# Substitutions in a minibinder against phosphoenolpyruvate guanylyltransferase

A loop glycine, with no side chain to keep a partner at a distance, lies against both helices of a 64-residue minibinder. It belongs to the target, phosphoenolpyruvate guanylyltransferase from Actinomycetota. All structures and effects on binding described here are computed predictions, not measurements.

Target sequence: MTRGQSAGPVCWAVVIPVKDAARGKSRLRGALADDRRAALVRAMALDTIEAARAGDSVAVVIVVSGDVEVTKALAGHDRVRVRPEPVPGPDADPLGTAVDCGLSYARQEMPGTGSAVLLGDLPMLRTAELESALVAAARHPRAFVADAEGTGTTLLTARAGVRPVPAFGPGSAAAHERAGHVRLAVPPASGLRRDVDLPADLVALRGAAIGPRTAALLG

Starting binder: SELQRQIARARMDLRLARDTVEDTRDLVRRFPGDAKLEAGLRRAKAYLRRVERRLARLEREAAQ

Predicted structure:
């Protein structure tokens, strides 16, 4: 919001699905021992959550997780709510079910805010990058940010009073665009686009500016 | 107005702060003796008090 403008500030409820760390990032199993992989998954999630929570336009971060250690780490912190991981229906995928759960909670508890879904594996995410993307997103009823490869989605948004149409998974960038989400122009080098899923992504973190919890593990 | 926006934000924060206290109390009950959760409950209560004070100030200002 510019000074002297009459438009009210946009506030966002940011949904972050976080898989149980023992089950998360299975594609890293060959690169890390199970206990270190779980610790890394939690660290990346907590760094992503903190980067989002620190945003001035972010009214609340809604974390959907069954991970007890993530829940304990977030206990008592302002503007963070943890919702239990839902059990998916027989034909539903777990990520989509968690996203829908978080969005339903946001609609119920935060009816005057925009809604966003942000992936929880962005250890390079800076608060300013998210805030800038949310400013751009506010100009559209629905928007999204693709991952660095351009085929996945790291952020999905809908303005207040608008429902997003989530379709996370392989090829989600095209699916979100077909559903009417405008692709936001965010540089591929932005931490908002750089999720960590494969062993090569771990190598790319060395020497990068990353969140403190993730940095402590990569040493 | 800016004041009305600040009041709306503070009311939202108040609801969330109250919920955070209750959620943290539930965790303390589920995991008795956990020092991190006890500290979390103290933190949640302190934040709730700060939000209550902020909203009271804003509402007084709006009444003038």
């Amino acid at each position: 919001m510019t000074r002297g403008q009459s438009a009210g500030p946009v506030c966002w409820a940011v949904v972050i699905p976080v898989k149980d760390a023992a089950r998360g990032k299975s594609r890293l199993r060959g690169a890390l021992a199970d206990d270190r992989r779980a610790a890394l998954v939690r660290a990346m999630a907590l760094d992503t959550i903190e980067a989002a929570r620190a945003g001035d336009s972010v009214a609340v971060v809604i974390v959907v997780s069954g991970d007890v250690e993530v829940t304990k780490a977030l206990a008592g912190h302002d503007r963070v709510r943890v919702r239990p991981e839902p059990v998916p229906g027989p034909d539903a995928d777990p990520l989509g079910t968690a996203v829908d759960c978080g969005l339903s909670y946001a609609r119920q508890e935060m009816p005057g805010t925009g809604s966003a879904v942000l992936l929880g594996d962005l250890p390079m995410l800076r608060t300013a990058e998210l805030e800038s993307a949310l400013v751009a997103a506010a100009r559209h009823p629905r928007a999204f940010v693709a991952d660095a490869e351009g085929t996945g989605t790291t952020l999905l948004t809908a303005r207040a009073g608008v429902r997003p149409v989530p379709a996370f998974g392989p090829g989600s960038a095209a699916a979100h665009e077909r559903a009417g989400h405008v692709r936001l122009a965010v540089p591929p080098a932005s931490g908002l686009r750089r999720d960590v899923d494969l062993p090569a992504d771990l190598v790319a973190l060395r020497g990068a500016a990353i969140g403190p919890r993730t940095a402590a593990l990569l040493g | 107005s800016e004041l009305q926006r600040q009041i709306a934000r503070a009311r939202m924060d108040l609801r969330l702060a109250r919920d955070t206290v209750e959620d943290t109390r539930d965790l303390v009950r589920r995991f008795p003796g956990d020092a991190k959760l006890e500290a979390g409950l103290r933190r949640a209560k302190a934040y709730l008090r700060r939000v209550e004070r902020r909203l009271a100030r804003l509402e007084r200002e709006a009444a003038q």

The glycine is target G76, met by T20 and T24 from the binder's first helix and A44 from its second. Each trial alters the working design, the best so far, and is compared with it.

## Trial 1: L16Y and F31M

Binder L16 rests on target V60 and M110, and F31, in the loop between the helices, on target V68 and K72. The variant is a poorer predicted binder. It docks elsewhere, with Y16 hydrogen bonding to target L46, D47 and R213 and M31 touching target D35. Tyrosine may be too large for the original patch, though neither substitution is tested alone.

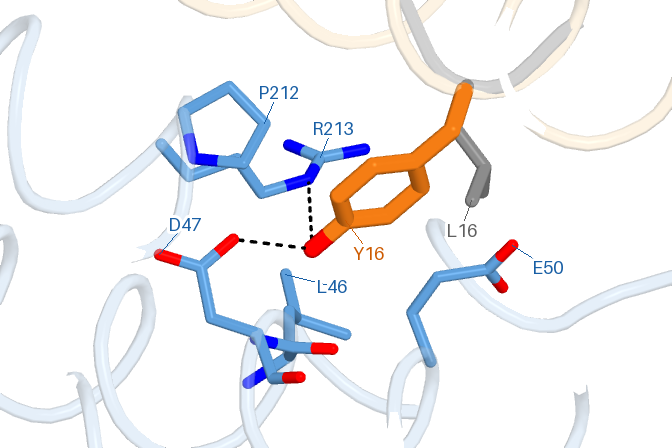
L16Y near target D47 and R213, with the old binder laid onto the new pose, the old side chain gray, the new one orange and target residues blue. The close-ups each come from a single predicted structure, whose polar contacts are dashed; the discussion ignores those that don't recur across predictions.

## Trial 2: A44Q

Binder A44 sets its methyl group against target G76. Glutamine is strongly disfavored by the calculation. No reliable complex emerges, probably because so close an approach leaves no room for a longer side chain.

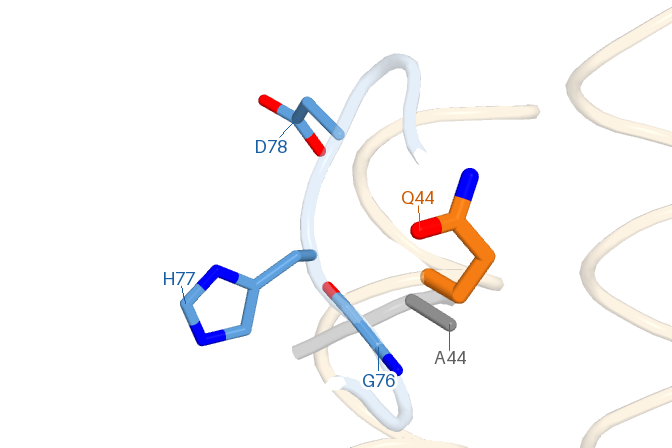
A44Q beside target G76, H77 and D78.

## Trial 3: D19P and D23A

Both binder aspartates form salt bridges with target R81. The variant is predicted to bind far more weakly and has no dependable placement. Losing both charges could be responsible, as could a proline disrupting the first helix.

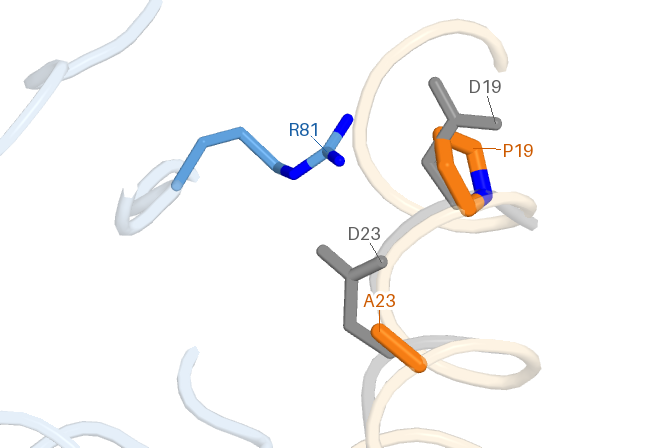
D19P and D23A near target R81, overlaid on the earlier pose.

## Trial 4: R5Q and D23E

Binder R5 lies against target G8 and P9, while D23 pairs with target R81. The calculation disfavors these substitutions. E23 keeps the salt bridge, but Q5 only grazes its former partners. The cost may come from that lost packing or from glutamate's extra flexibility.

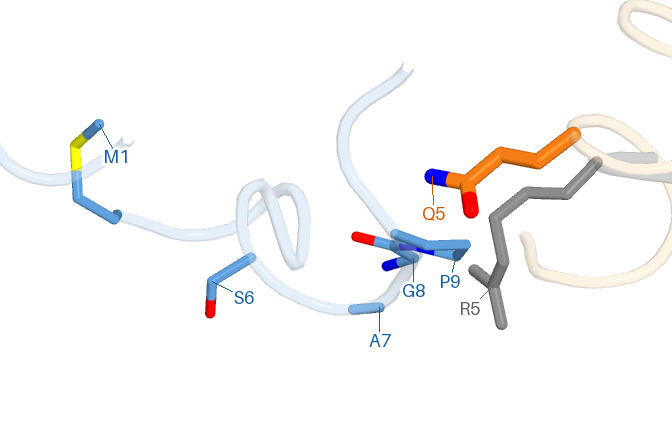
R5Q beside target G8 and P9.

## Trial 5: T24Y

Binder T24 hydrogen bonds to the backbone of target G76. With tyrosine, the design is predicted to bind more weakly. The binder relocates, and Y24 meets target V165 and the backbone of P166. The ring presumably cannot fit where threonine makes its short-range bond.

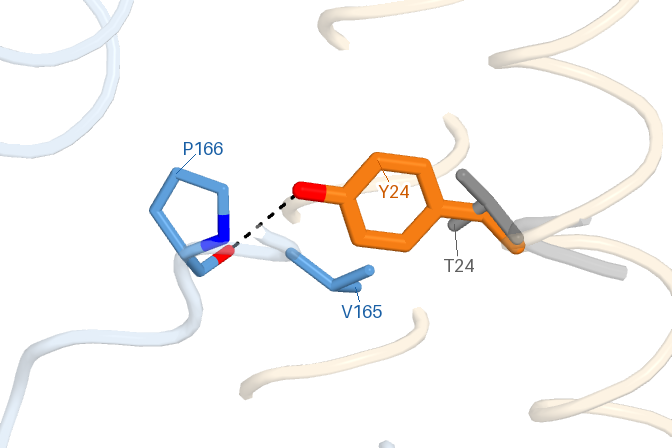
T24Y with target V165 and P166, the old binder superimposed on the new pose.

## Trial 6: L16V

Binder L16, on the first helix, contacts the nonpolar target residues V60 and M110. Valine gives a better predicted binder and is carried forward. It retains both contacts, and binder R9 gains a hydrogen bond to the backbone of target V58. A shorter hydrophobic side chain may let the helix settle closer.

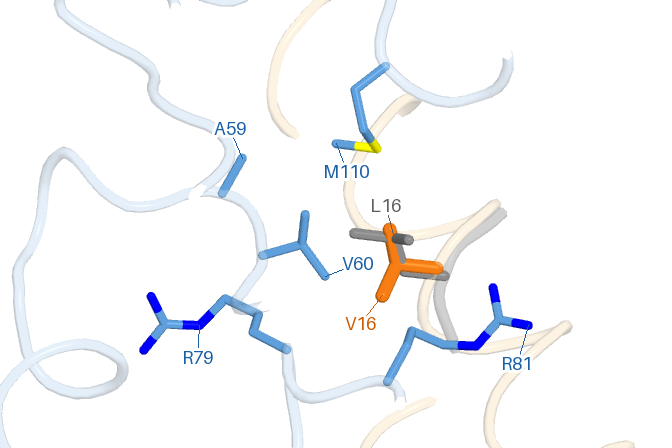
L16V among target A59, V60 and M110.

## Trial 7: T20I

Binder T20 sits against target G76. Isoleucine in its place is strongly disfavored by the calculation. No convincing pose is found, so contacts offer no explanation, although the added bulk may be hard to accommodate among the present neighbors.

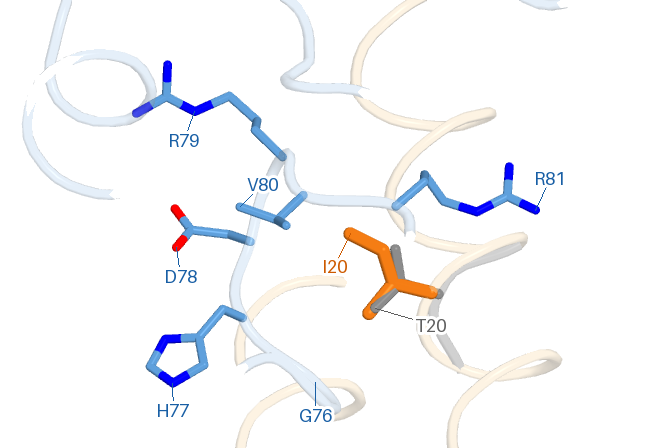
T20I along target G76 to R81, overlaid on the earlier pose.

## Trial 8: L37E and G40S

On the binder's second helix, L37 leans on target K72, and G40 skims target A75 and G76. The variant is a much poorer predicted binder, with no trustworthy pose. Glutamate may sacrifice nonpolar packing on the lysine, or serine may crowd the target loop.

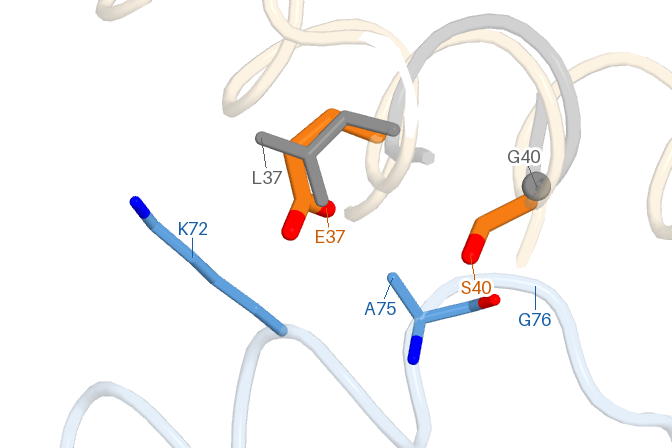
L37E and G40S near target K72, A75 and G76, overlaid on the earlier pose.

## Trial 9: D19G

Binder D19 forms a salt bridge with target R81 but also lies near the like-charged target E109. The glycine variant is predicted to bind more tightly and becomes the working design. G19 hardly reaches R81, yet binder D23 now packs against that arginine, V16 touches target R79, and T20 bonds to the backbone of target V80. Binder M12, R43 and A44 lose their packing on target M110, H77 and G76, respectively. Relief of repulsion and a resettled first helix plausibly outweigh these losses.

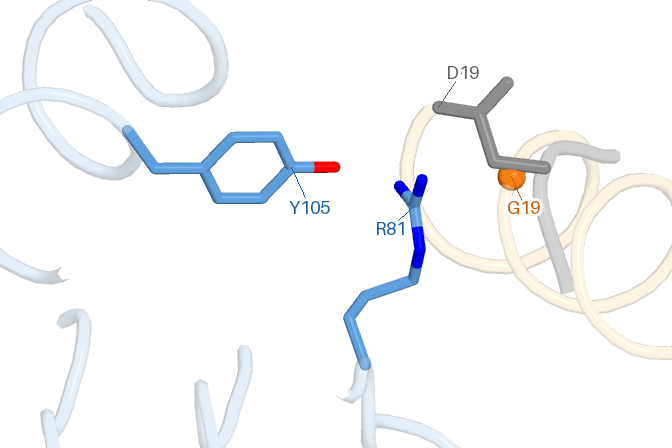
D19G beside target R81 and Y105.

## Trial 10: D23W and Y47R

Binder D23 holds the remaining salt bridge to target R81, and Y47 rests on target D78. The calculation strongly disfavors the pair. The binder shifts, bringing W23 onto target L74, A75 and V82, while R47 stays against D78. The lost salt bridge is a likely cause, though it is not isolated here.

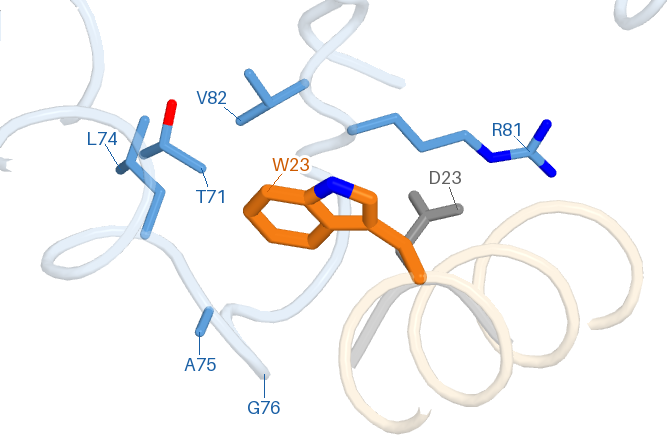
D23W with target L74, A75, R81 and V82.

## Trial 11: V16L and G19W

Binder V16 touches target V60, R79 and M110, whereas G19 has almost no contact with target R81. The variant is predicted to bind much more weakly. L16 keeps V60 and M110, and W19 covers target R81 and E109, but binder M12 loses target T113 and T20 loses its bond to target V80. The two larger side chains may prop the helix away from the surface.

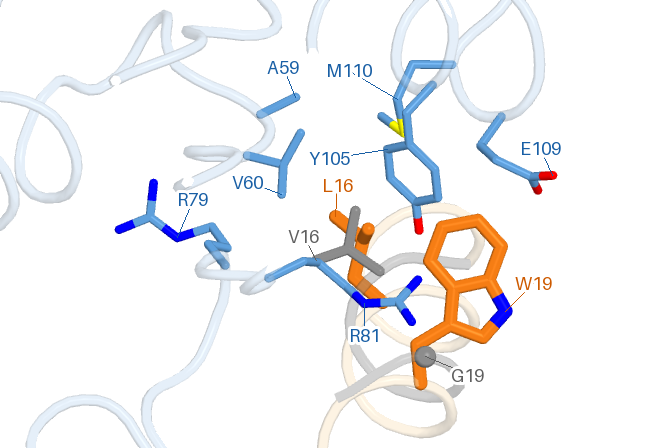
V16L and G19W with target V60, R81, E109 and M110.

## Trial 12: R9S and R50N

Binder R9 lies on target C11 and hydrogen bonds to the backbone of target D56, while binder R50 forms a salt bridge with target D78. The result is a far poorer predicted binder that cannot be placed with confidence. Both replacements are probably too short to maintain these links.

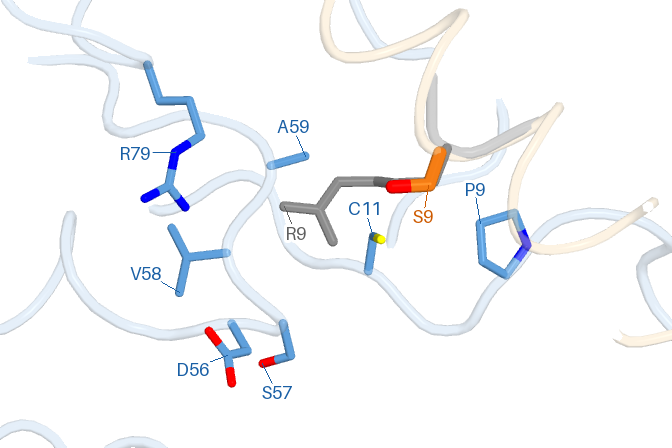
R9S near target C11 and D56, overlaid on the earlier pose.

## Trial 13: R9E and R43H

Besides contacting target C11 and D56, binder R9 sits near the positive target R79. Binder R43 bonds to the backbone of target A75. The substitutions are heavily disfavored by the calculation, and no reliable pose results. Glutamate might complement R79, but it cannot donate a hydrogen bond to a backbone carbonyl, and histidine may fall short of A75.

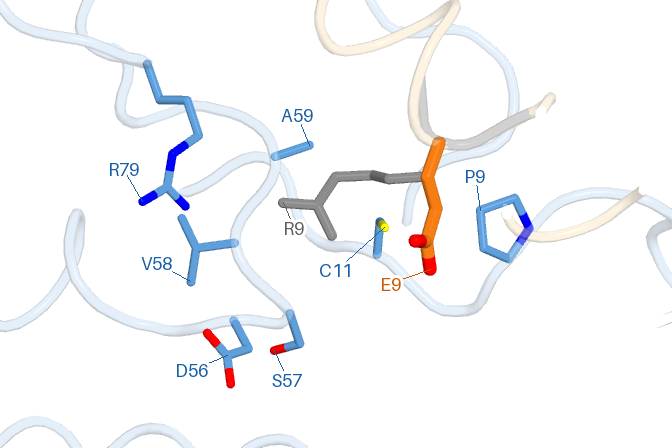
R9E near target D56 and R79, overlaid on the earlier pose.

## Trial 14: R9G and R50H

Binder R9 engages target C11 and D56, and R50 pairs with target D78. Predicted binding is far weaker, with no well-defined complex. Glycine offers no side chain and may loosen the helix, while the mostly neutral histidine is an unlikely salt-bridge partner.

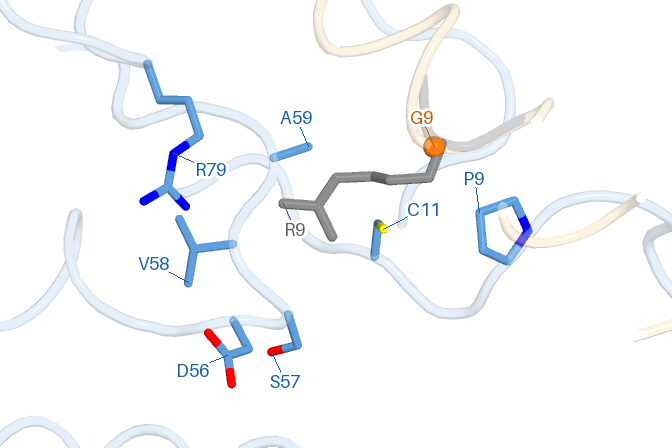
R9G near target C11 and D56, overlaid on the earlier pose.

## Trial 15: D23Q

Binder D23 lies against target R81 and balances its charge. Glutamine makes a much poorer predicted binder, lacking a credible pose. This single substitution suggests that the charge matters, although glutamine's greater length may contribute.

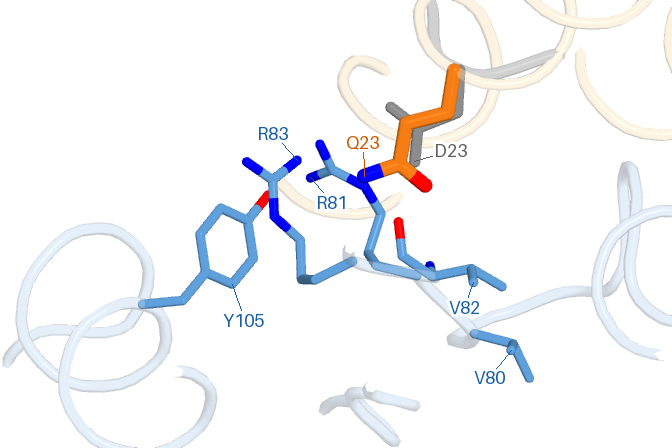
D23Q near target R81 and V82, overlaid on the earlier pose.

## Trial 16: R9Y

Binder R9, which reaches target C11 and the D56 backbone, is now replaced alone. The calculation strongly disfavors tyrosine. Y9 contacts target G4, P9 and C11 but makes no bond to D56. Binder T20 also loses its bond to target V80, while R43 regains packing on target H77. Aromatic packing apparently cannot replace arginine's hydrogen bond.

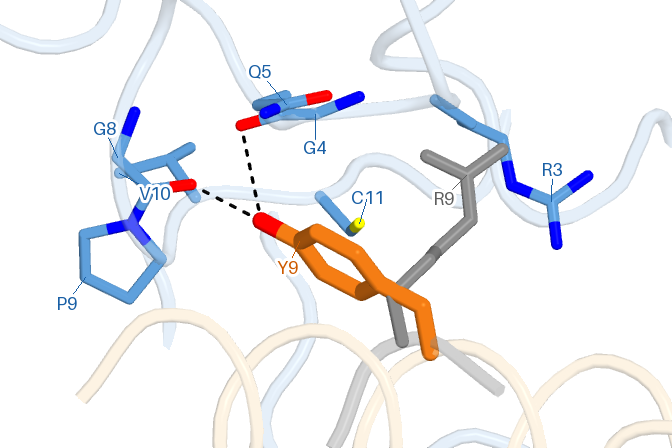
R9Y among target G4, P9 and C11.

## Trial 17: R9Y and T20L

Binder R9 contacts target C11 and D56, and T20 touches target G76 and bonds to the V80 backbone. The variant is predicted to bind far more weakly, and its placement is uncertain. R9Y could account for this by itself, so little can be concluded about leucine.

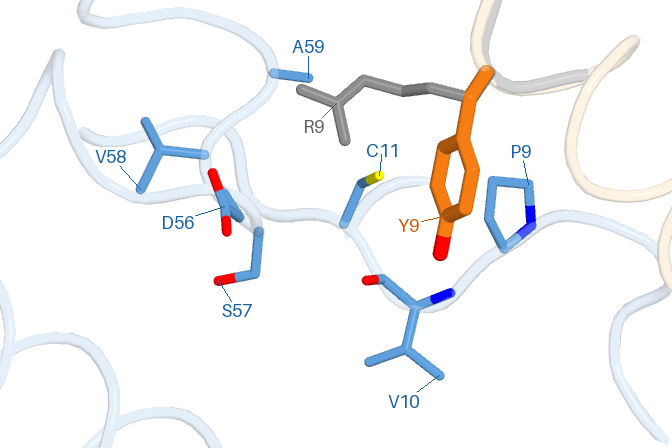
R9Y near target P9, C11 and D56, overlaid on the earlier pose.

## Trial 18: M12L and T20I

Binder M12 lies on target C11 and T113, and T20 meets target G76 and the V80 backbone. The pair is favored by the calculation and is kept. L12 adds target A59 and M110 to its contacts, while I20 trades the hydrogen bond for packing across target G76, D78, R79, V80 and R81. Binder R43 and A44 return to target H77 and G76, although V16 and D23 give up packing on target R79 and R81.

Broader nonpolar contact probably explains the gain. Because T20I is strongly disfavored in trial 7, its effect seems to depend on L12, G19 or both.

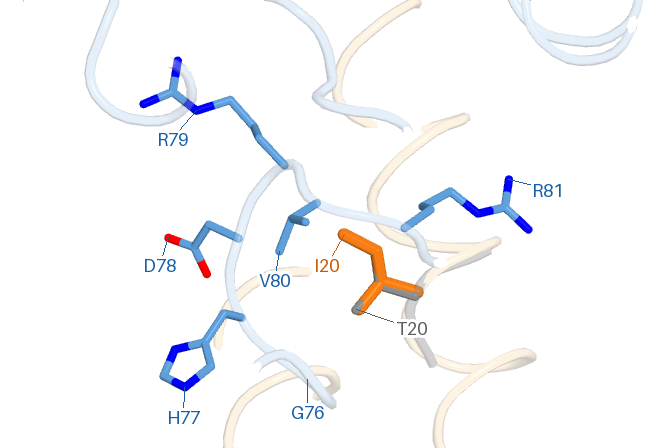
T20I along target G76 to R81.

## The final design and its interface

The best design combines M12L, L16V, D19G and T20I. It is a far better predicted binder than the start, with a confidently modelled interface.

Final binder: SELQRQIARARLDLRVARGIVEDTRDLVRRFPGDAKLEAGLRRAKAYLRRVERRLARLEREAAQ

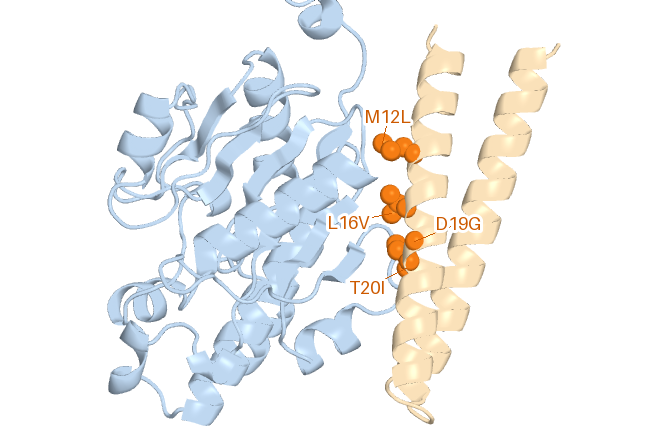
The final complex, with the target pale blue, the binder pale orange and side chains that differ from the start as orange spheres.

The predictions favor compact hydrophobic side chains along the binder's first helix: L12 and V16 on the target patch around V60 and M110, and I20 along target G76 to R81. Isoleucine is favored only in the company of L12 and G19, and glycine is preferred to aspartate at position 19, near target E109. On either side, the calculation favors keeping binder R9 for the target D56 backbone and D23 for target R81.

Around target G76, the predictions favor small binder residues such as T24 and A44. Binder F31, D34 and L37 meet target K72, R43 meets target A75 and H77, and Y47 and R50 meet target D78, though none of these is tested alone. The changes to avoid, as modelled, are replacing R9, removing the charge at binder position 23, and adding bulk at positions 24 and 44, and probably at 16 and 19.